# An antibody Fv against a DUF1508 domain-containing protein

Our target is a DUF1508 domain-containing protein from Nisaea, possibly just one domain of it, and our binder is an antibody Fv. The structures are computed rather than measured, and every effect we discuss rests on how a structure prediction model scores the interface.

The target sequence: MIEIYIECWASPDGIRYPWSIWQDGRQVDSSHATSLYENPDEAEEAARKYCNDVLKTSPSNVVRL

The starting design: VH: EVQLQQSGAELVRPGALVKLSCKASGFSITGRFVHWVKQRPEQGLEWIGWIDTGDGEAIYDPRFRGKASITADTSSNTAYLQLSSLTSEDAAVYYCATIAGDGGRARLYWGQGTTLTVSA VL: DIQMTQSPSSLFASLGGKVTITCKASQDISNELAWFQHKPGKGPRLLIHYASKLEPGIPSRFSGSGSGRDYSFSISNLEPEDIATYYCLQSWSLKTFGGGTKLEIK

Backbone model:
Amino acid sequence: MIEIYIECWASPDGIRYPWSIWQDGRQVDSSHATSLYENPDEAEEAARKYCNDVLKTSPSNVVRL
Amino acid sequence: EVQLQQSGAELVRPGALVKLSCKASGFSITGRFVHWVKQRPEQGLEWIGWIDTGDGEAIYDPRFRGKASITADTSSNTAYLQLSSLTSEDAAVYYCATIAGDGGRARLYWGQGTTLTVSA
Amino acid sequence: DIQMTQSPSSLFASLGGKVTITCKASQDISNELAWFQHKPGKGPRLLIHYASKLEPGIPSRFSGSGSGRDYSFSISNLEPEDIATYYCLQSWSLKTFGGGTKLEIK
Repeated sequence: MIEIYIECWASPDGIRYPWSIWQDGRQVDSSHATSLYENPDEAEEAARKYCNDVLKTSPSNVVRL
Repeated sequence: EVQLQQSGAELVRPGALVKLSCKASGFSITGRFVHWVKQRPEQGLEWIGWIDTGDGEAIYDPRFRGKASITADTSSNTAYLQLSSLTSEDAAVYYCATIAGDGGRARLYWGQGTTLTVSA
Repeated sequence: DIQMTQSPSSLFASLGGKVTITCKASQDISNELAWFQHKPGKGPRLLIHYASKLEPGIPSRFSGSGSGRDYSFSISNLEPEDIATYYCLQSWSLKTFGGGTKLEIK
């Protein structure tokens, strides 16, 4: 089971939407605090691309907090 | 068992400094975002800030800049909230939270809360 | 920063009934809105994220809707365990809780 979490990181210089990727309840990767801050849709797109390209599977769930 | 265990209740004097702890068990806090939330019965919940334990960077709500300092020690698997220059406005229950999993699925876990009392 | 105006501040309702709570943001938050249940002595419990997505394990009688600045949260078929304070949380820019809604069931 692959799950993506997209959280909001706000700094004085901009808004970021870091993602983390979880496999069977264990975090297998995450974006850095300096990742994209444009909008959460771009963060989700990047995380889904990682799942497809690196993990070779689609996520079962995407959670936005 | 996955849990966040917070330090015990604190009674402090105005103007003092306090450091609250949030220890993870059943998982590592390394590479996590750990949040701190303040709860007062009449004012509800307030997000204080969070730390990215991957690089040690913390972010704060503007209302808590200069008041709160969030740190983490990954070697002890513990996050900390330090509050300075305490006043009666700081008396509250403080919660830590993070996304974690126990080998089944990921979800948002919360500590049990730490009650801070500031004596007049 | 974004302000969240949550209404009403308190509610009385009947068992088996339905309640609706609203949150209005000071700006468009693009569905970055969650709903939490908070009971005394426990940490808050995530019910709904991204305005309308139900957290796994949460009963389907909880629901959320809305977009832009205006968001709603409903509980149908009210049960005694639904007595709690409910909060919205925006996560578009920093994180801001609504003022909370204390729900009492009669």

Residues are numbered sequentially along each chain, without an antibody numbering scheme.

The starting design sits across the target's strands. In CDR-H3, heavy Ile99 and Ala106 pack against target Tyr5 and Trp22, while heavy Arg105 forms a salt bridge with target Glu3. Heavy Phe33, Trp50, Asp52 and Ile59 gather around target Trp9. The light chain holds the target's C-terminal Val63, Arg64 and Leu65, and reaches its Tyr17 and Pro40.

Each round applies mutations to the best design so far.

## CDR-H3 and its neighbours

Round 1, heavy Ala100Tyr + heavy Ala106Asp, ranks far worse. Heavy Ala100 only grazes target Trp22, but heavy Ala106 packs on target Tyr5 and Trp22 and hydrogen-bonds through its backbone to Glu3 and Tyr5. The variant has no reliable pose, so we can only infer that a charge against those rings, or added bulk next to them, fits poorly.

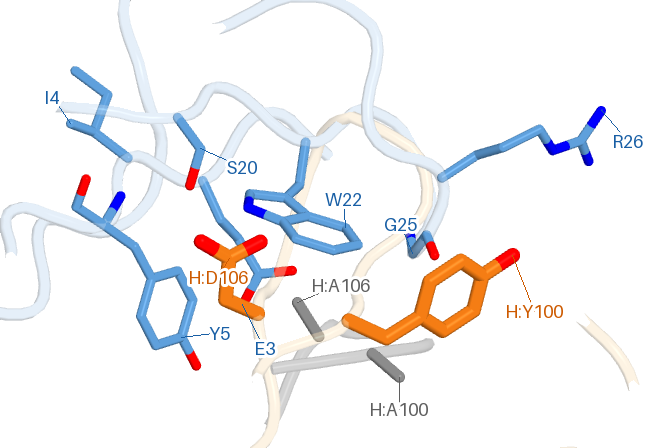
Heavy Ala100Tyr + heavy Ala106Asp, laid onto the earlier pose near target Glu3, Tyr5 and Trp22, with old side chains gray, new ones orange and target residues blue. These views use one predicted model apiece and draw its polar contacts as dashes; only those that persist from model to model count as bonds in the text.

In round 2, heavy Gly104Phe + light Ser91Asp, predicted affinity falls sharply. Heavy Gly104 skims target Met1, Asp24 and Gly25, and light Ser91 packs on target Leu65. The model cannot place the variant with confidence. A ring may crowd the loop, or a carboxylate may be unwelcome beside leucine.

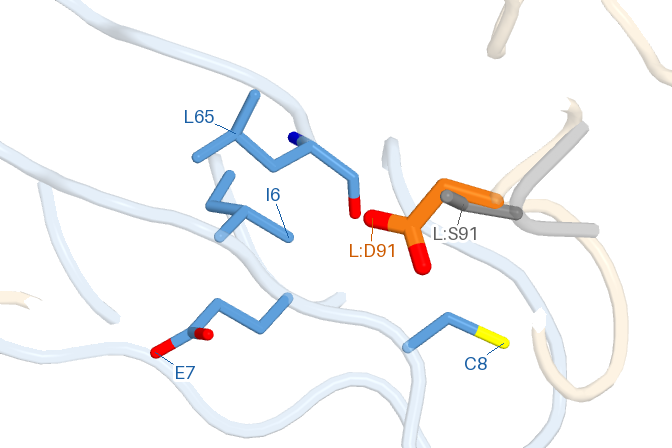
Light Ser91Asp, laid onto the earlier pose near target Glu7 and Leu65.

Round 3 brings heavy Arg32Tyr + heavy Ile99Lys, which underperforms in silico. Heavy Arg32 packs on target Trp22 and hydrogen-bonds to Gln27, while heavy Ile99 lies against target Tyr5, Glu7 and Trp22. The new pose is uncertain. Lysine might seem a partner for Glu7, but it puts a charge between aromatic rings. The tyrosine could also be responsible.

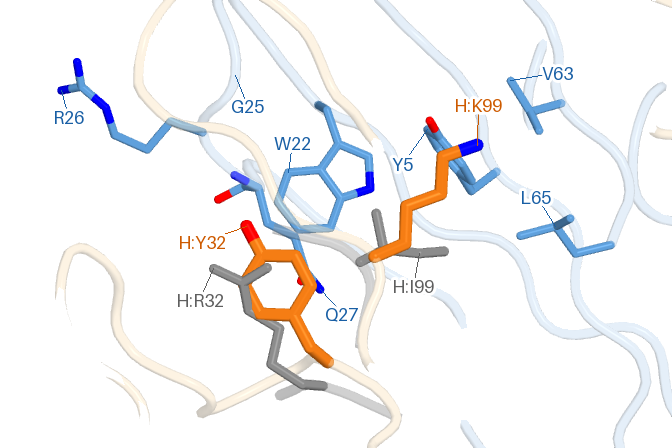
Heavy Arg32Tyr + heavy Ile99Lys, laid onto the earlier pose near target Tyr5, Trp22 and Gln27.

Round 4, heavy Gly101Ser, ranks about the same. The glycine hardly reaches target Trp22 and Gly25, whereas the serine packs on Gly25. There appears to be room for a side chain, though this contact brings no clear gain and we keep the glycine.

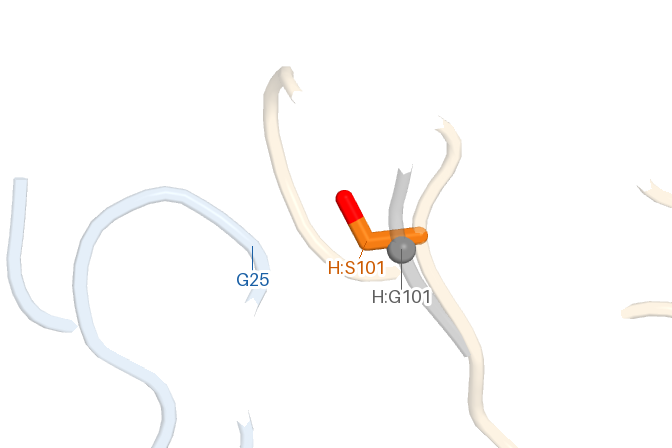
Heavy Gly101Ser beside target Gly25.

In round 5, heavy Gly101Asp + heavy Ala106Val is predicted to impair binding. Their contacts with target Gly25, Tyr5 and Trp22 give way to an uncertain pose. The aspartate could be repelled by nearby target Asp24, or valine's branch could sit awkwardly where alanine meets the rings.

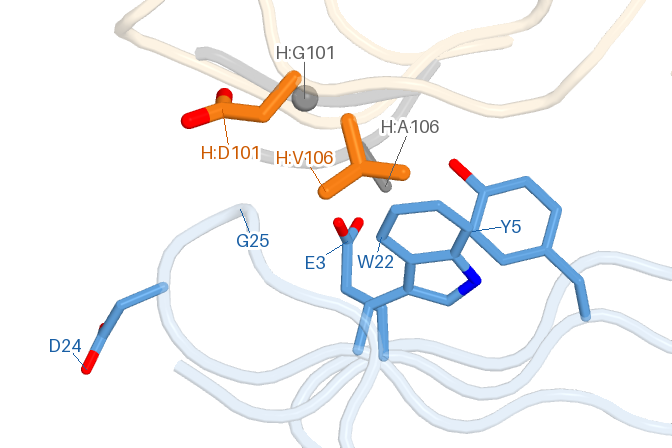
Heavy Gly101Asp + heavy Ala106Val near target Tyr5, Trp22, Asp24 and Gly25.

Round 6, heavy Ala106Tyr + light Lys95Phe, underperforms badly in silico. It enlarges the residue against target Tyr5 and Trp22, and removes the lysine that hydrogen-bonds to the backbone of target Leu65. Phenylalanine's side chain cannot make that bond. No dependable pose emerges, and this pair cannot tell us which change matters.

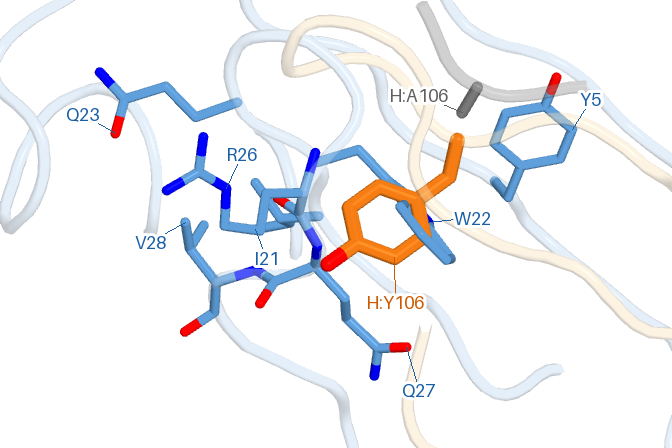
Heavy Ala106Tyr, laid onto the earlier pose near target Tyr5, Trp22 and Gln27.

With heavy Ala106Pro + light Glu32Asp in round 7, predicted affinity holds about level. Proline keeps the packing on target Tyr5 and Trp22 and the backbone bond to Tyr5. The bond to target Glu3 goes, as we might expect without an amide hydrogen. The shorter light Asp32 loses the salt bridge to target Arg64 and only brushes that residue and Pro40.

Elsewhere, heavy His35 and light Lys95 gain packing on target Trp9, heavy Asp52 bonds to the backbone of target Ala33, and heavy Ile59 leaves target Ala10. Gains and losses may cancel, and neither mutation is kept.

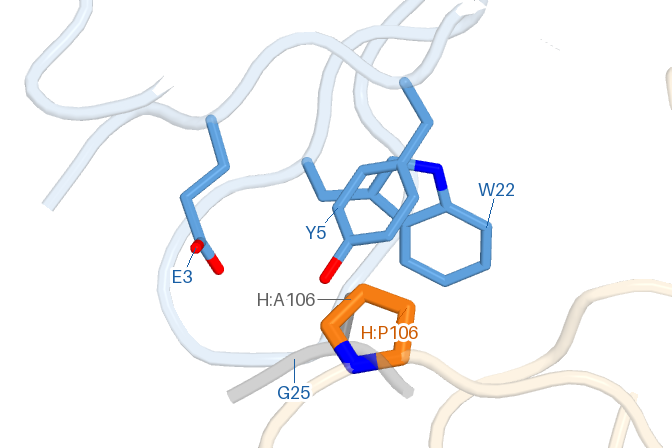
Heavy Ala106Pro among target Glu3, Tyr5 and Trp22.

Round 8, heavy Ile99Arg + light Leu94Gln, ranks much worse. Both replace hydrophobic contacts with polar groups: heavy Ile99 against target Tyr5, Glu7 and Trp22, and light Leu94 against target Ala10. The variant has no trustworthy pose. As with lysine, having Glu7 nearby does not seem enough to favor a positive charge at heavy 99.

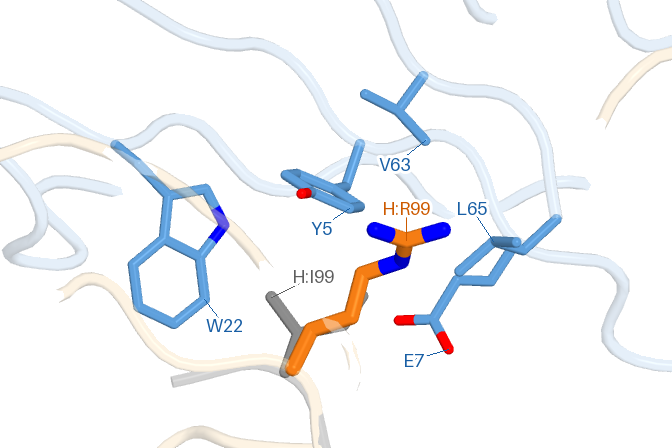
Heavy Ile99Arg, laid onto the earlier pose near target Tyr5, Glu7 and Trp22.

## The heavy-chain loops around the aromatic patch

Round 9, heavy Asp55Asn + heavy Arg107Asn, leaves the ranking essentially unchanged. Heavy 55 trades a faint contact with target His32 for one with Ala33, and heavy 107 still just grazes target Tyr5. Heavy Arg32 also loses its hydrogen bond to target Gln27. These peripheral charges seem to matter little here, and we stay with the starting design.

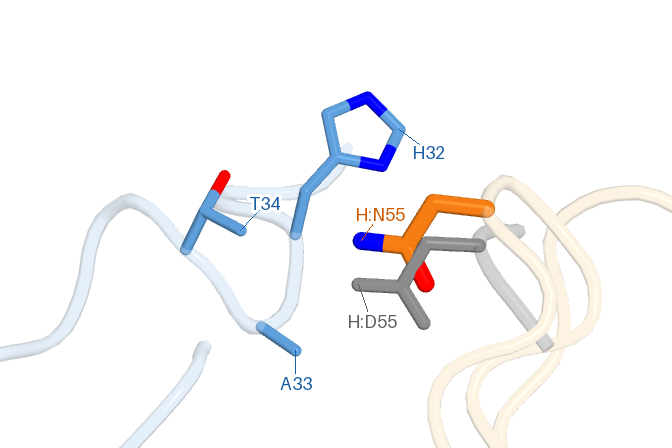
Heavy Asp55Asn near target His32, Ala33 and Thr34.

In round 10, heavy Gly31Glu + heavy Ile99Tyr is predicted to impair binding severely. Heavy Gly31 bonds to target Gln27 through its backbone, and heavy Ile99 fills the space by target Tyr5, Glu7 and Trp22. The model finds no convincing pose for the variant. Lysine, arginine and tyrosine at heavy 99 are all longer and more polar than isoleucine, which suggests a snug hydrophobic site, although each comes with a second mutation.

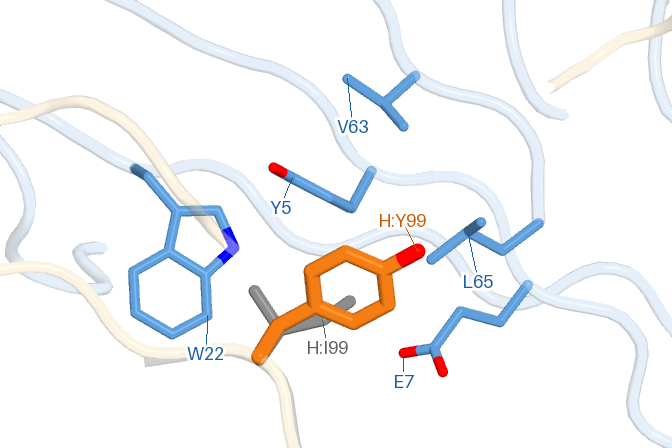
Heavy Ile99Tyr, laid onto the earlier pose near target Tyr5, Glu7 and Trp22.

Round 11 is heavy Ala106Tyr alone, and predicted affinity drops steeply. Alanine's close fit against target Tyr5 and Trp22 is replaced by a pose we cannot trust. This mutation is therefore enough to explain round 6, leaving the effect of light Lys95Phe unknown. A large ring probably has no room where alanine and proline fit.

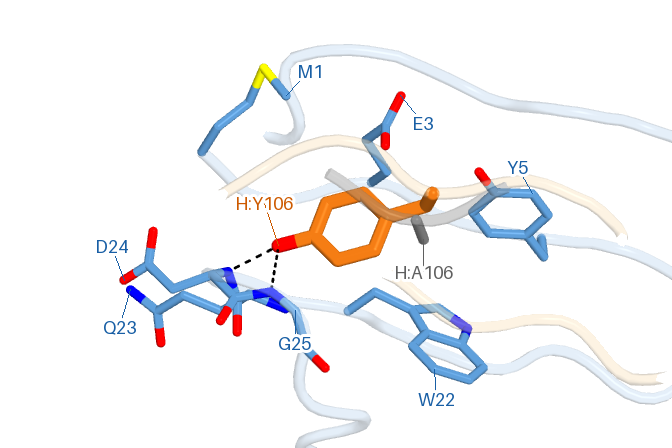
Heavy Ala106Tyr near target Glu3, Tyr5, Trp22 and Gly25.

## CDR-L1, CDR-H1 and the target's loops

Round 12, heavy Gly31Asn + light Glu32Leu, is predicted to improve binding and becomes the best design so far. Heavy Asn31 keeps the backbone bond to target Gln27, although heavy Arg32 loses its own bond there. Light Leu32 gives up the salt bridge to target Arg64, still packs on Arg64 and Pro40, and adds Tyr17.

A proline, an aromatic ring and arginine's aliphatic stem plausibly make a good surface for leucine. Round 7 also suggests the salt bridge is dispensable, but we cannot divide the credit between these two mutations.

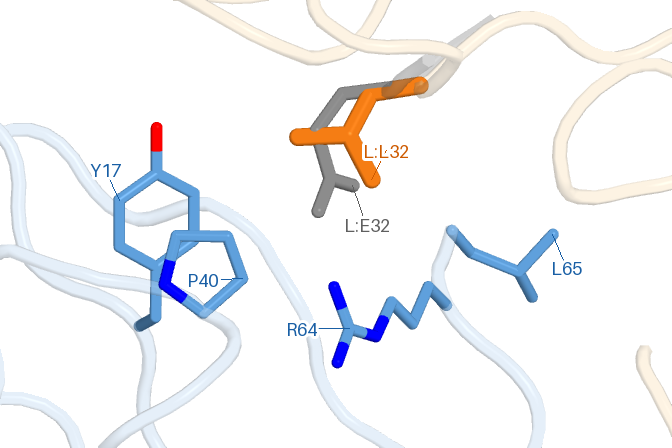
Light Glu32Leu among target Tyr17, Pro40 and Arg64.

Round 13, heavy Gly101Asn + heavy Gly104Ser, ranks far worse. Both glycines lie lightly against the target around Gly25, and without them the pose is unreliable. Glycine allows backbone angles that other residues resist, so the loop may need at least one. Heavy Gly104 is the likelier candidate, since heavy 101 has already accepted serine.

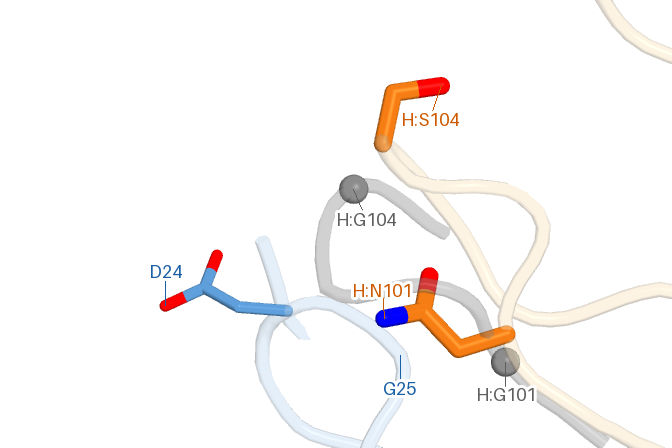
Heavy Gly101Asn + heavy Gly104Ser near target Asp24 and Gly25.

In round 14, heavy Arg32Gln + heavy Gly101Ser outperforms the best design so far in silico, and both mutations go forward. By now heavy Arg32 has only glancing contact with target Trp22 and Gln27, whereas glutamine packs on Trp22. Heavy Ser101 again packs on target Gly25. Serine alone made no clear difference in round 4, which points toward the shorter, neutral glutamine, though that comparison uses an earlier background.

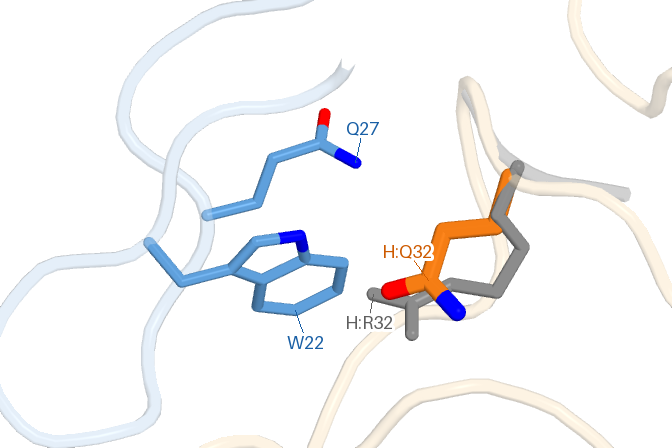
Heavy Arg32Gln beside target Trp22 and Gln27.

With round 15, heavy Ser101Thr + light Pro56Gly, predicted affinity falls a long way. Threonine packs on target Gly25 just as serine does. Light Pro56 packs on target Asn61, but glycine makes no lasting contact, and heavy Trp50 loses a hydrogen bond to the backbone of target Cys8. A looser CDR-L2 may contribute, yet the contacts do not fully explain so large a drop.

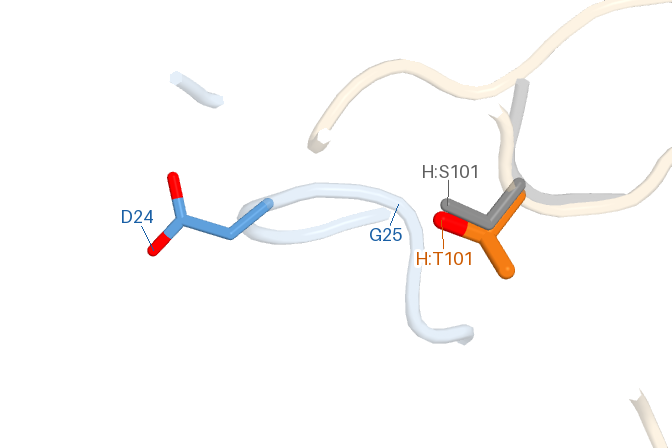
Heavy Ser101Thr near target Asp24 and Gly25.

## CDR-H2 and the rim of the heavy-chain interface

Round 16, heavy Asp52His, ranks better and is carried forward. The aspartate packs on target Trp9, while the histidine packs on target His32 instead, and heavy Asn31 gains a hydrogen bond to target Gln27. Here the gain belongs to a single mutation. We can infer that a ring suits this aromatic neighbourhood better than a carboxylate does.

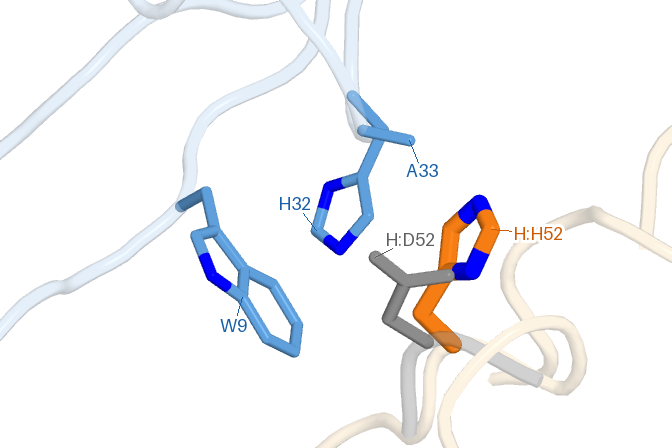
Heavy Asp52His among target Trp9, His32 and Ala33.

Round 17, heavy Ser101Lys + light Ser91Met, underperforms by a wide margin in silico. The serines pack on target Gly25 and Leu65 respectively, and the variant cannot be placed confidently. Both replacements are much longer, so crowding is plausible. Light 91 has now appeared in poorly ranked pairs with both a charged and a hydrophobic side chain, hinting that size matters there.

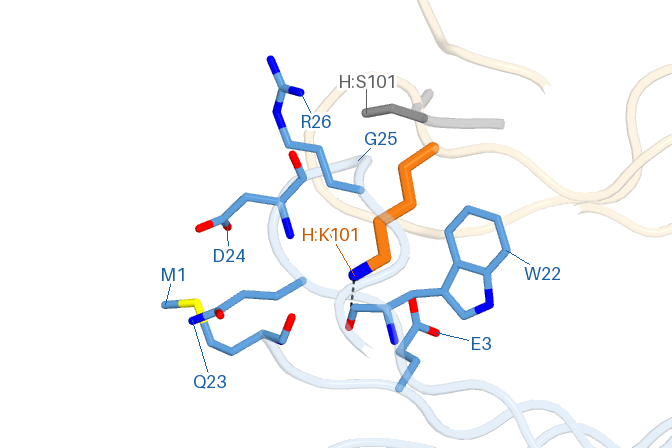
Heavy Ser101Lys near target Trp22, Asp24 and Gly25.

In round 18, heavy Gln32Leu + heavy Ser101Asn, predicted affinity rises and we keep both. Heavy Gln32 has by this point drifted to the edge of target Trp22 and Gln27, and leucine restores packing on Trp22, a natural partner for a hydrophobic side chain. Heavy Asn101 maintains the contact with target Gly25. Heavy Ala106 regains packing on target Tyr5, while heavy Asn31 loses its added bond to target Gln27 and light Leu32 leaves target Tyr17.

Neither mutation is isolated. Still, asparagine is evidently tolerated at heavy 101, which strengthens our suspicion of heavy Gly104Ser in round 13.

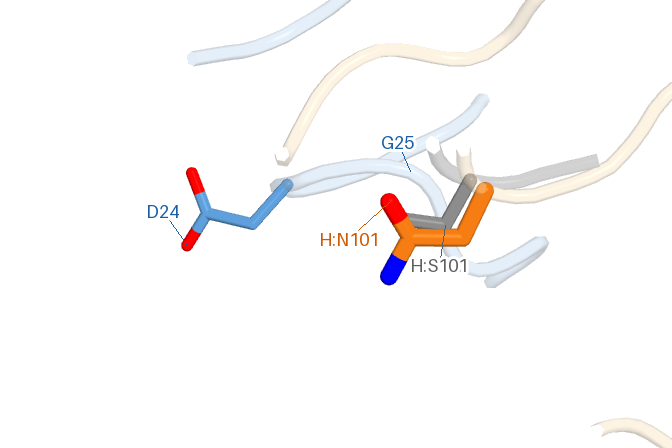
Heavy Ser101Asn near target Asp24 and Gly25.

## The resulting design

The round 18 design is the best overall. It ranks far better than the start and has a confident predicted interface. It carries heavy Gly31Asn + heavy Arg32Leu + heavy Asp52His + heavy Gly101Asn + light Glu32Leu.

Its sequence: VH: EVQLQQSGAELVRPGALVKLSCKASGFSITNLFVHWVKQRPEQGLEWIGWIHTGDGEAIYDPRFRGKASITADTSSNTAYLQLSSLTSEDAAVYYCATIANDGGRARLYWGQGTTLTVSA VL: DIQMTQSPSSLFASLGGKVTITCKASQDISNLLAWFQHKPGKGPRLLIHYASKLEPGIPSRFSGSGSGRDYSFSISNLEPEDIATYYCLQSWSLKTFGGGTKLEIK

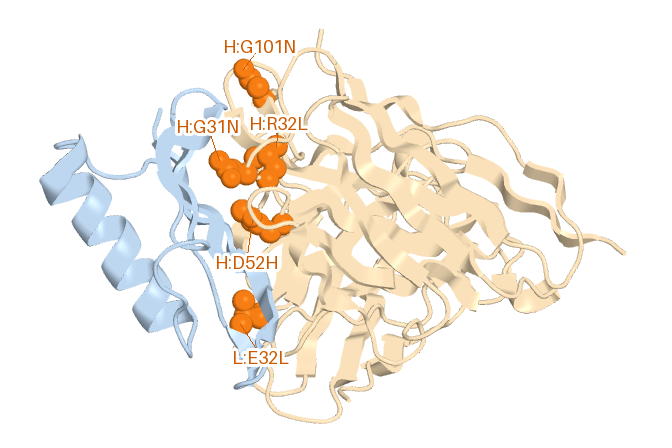
The whole final complex, with the target pale blue, the binder pale orange and side chains that differ from the start as orange spheres.

## What this target wants

The predictions favor compact, nonpolar packing on target Tyr5 and Trp22, supplied by heavy Ile99, Ala106 and Leu32. Alongside it, heavy Ala106 makes backbone bonds to the target strand, heavy Arg105 pairs with target Glu3, and heavy Asn31 bonds through its backbone to target Gln27. Around target Trp9 and His32, the modelled interface uses rings: heavy Phe33, Trp50 and His52, with heavy Asp55 hydrogen-bonding to His32.

Beside target Gly25, the favored combination is a modest neutral residue at heavy 101 and glycine at heavy 104, whose backbone bonds to that of Gly25. On the light chain, the preferred design has Leu32 against target Pro40 and Arg64, Trp92 against target Tyr17, and a small Ser91 and Lys95 holding target Leu65.

The clearest thing to avoid is a bulky ring at heavy 106. With less certainty, because the evidence comes from paired mutations, the predictions also disfavor long or charged residues at heavy 99, charge at heavy 101 or 106, larger side chains at light 91, and replacing heavy Gly104 or light Pro56.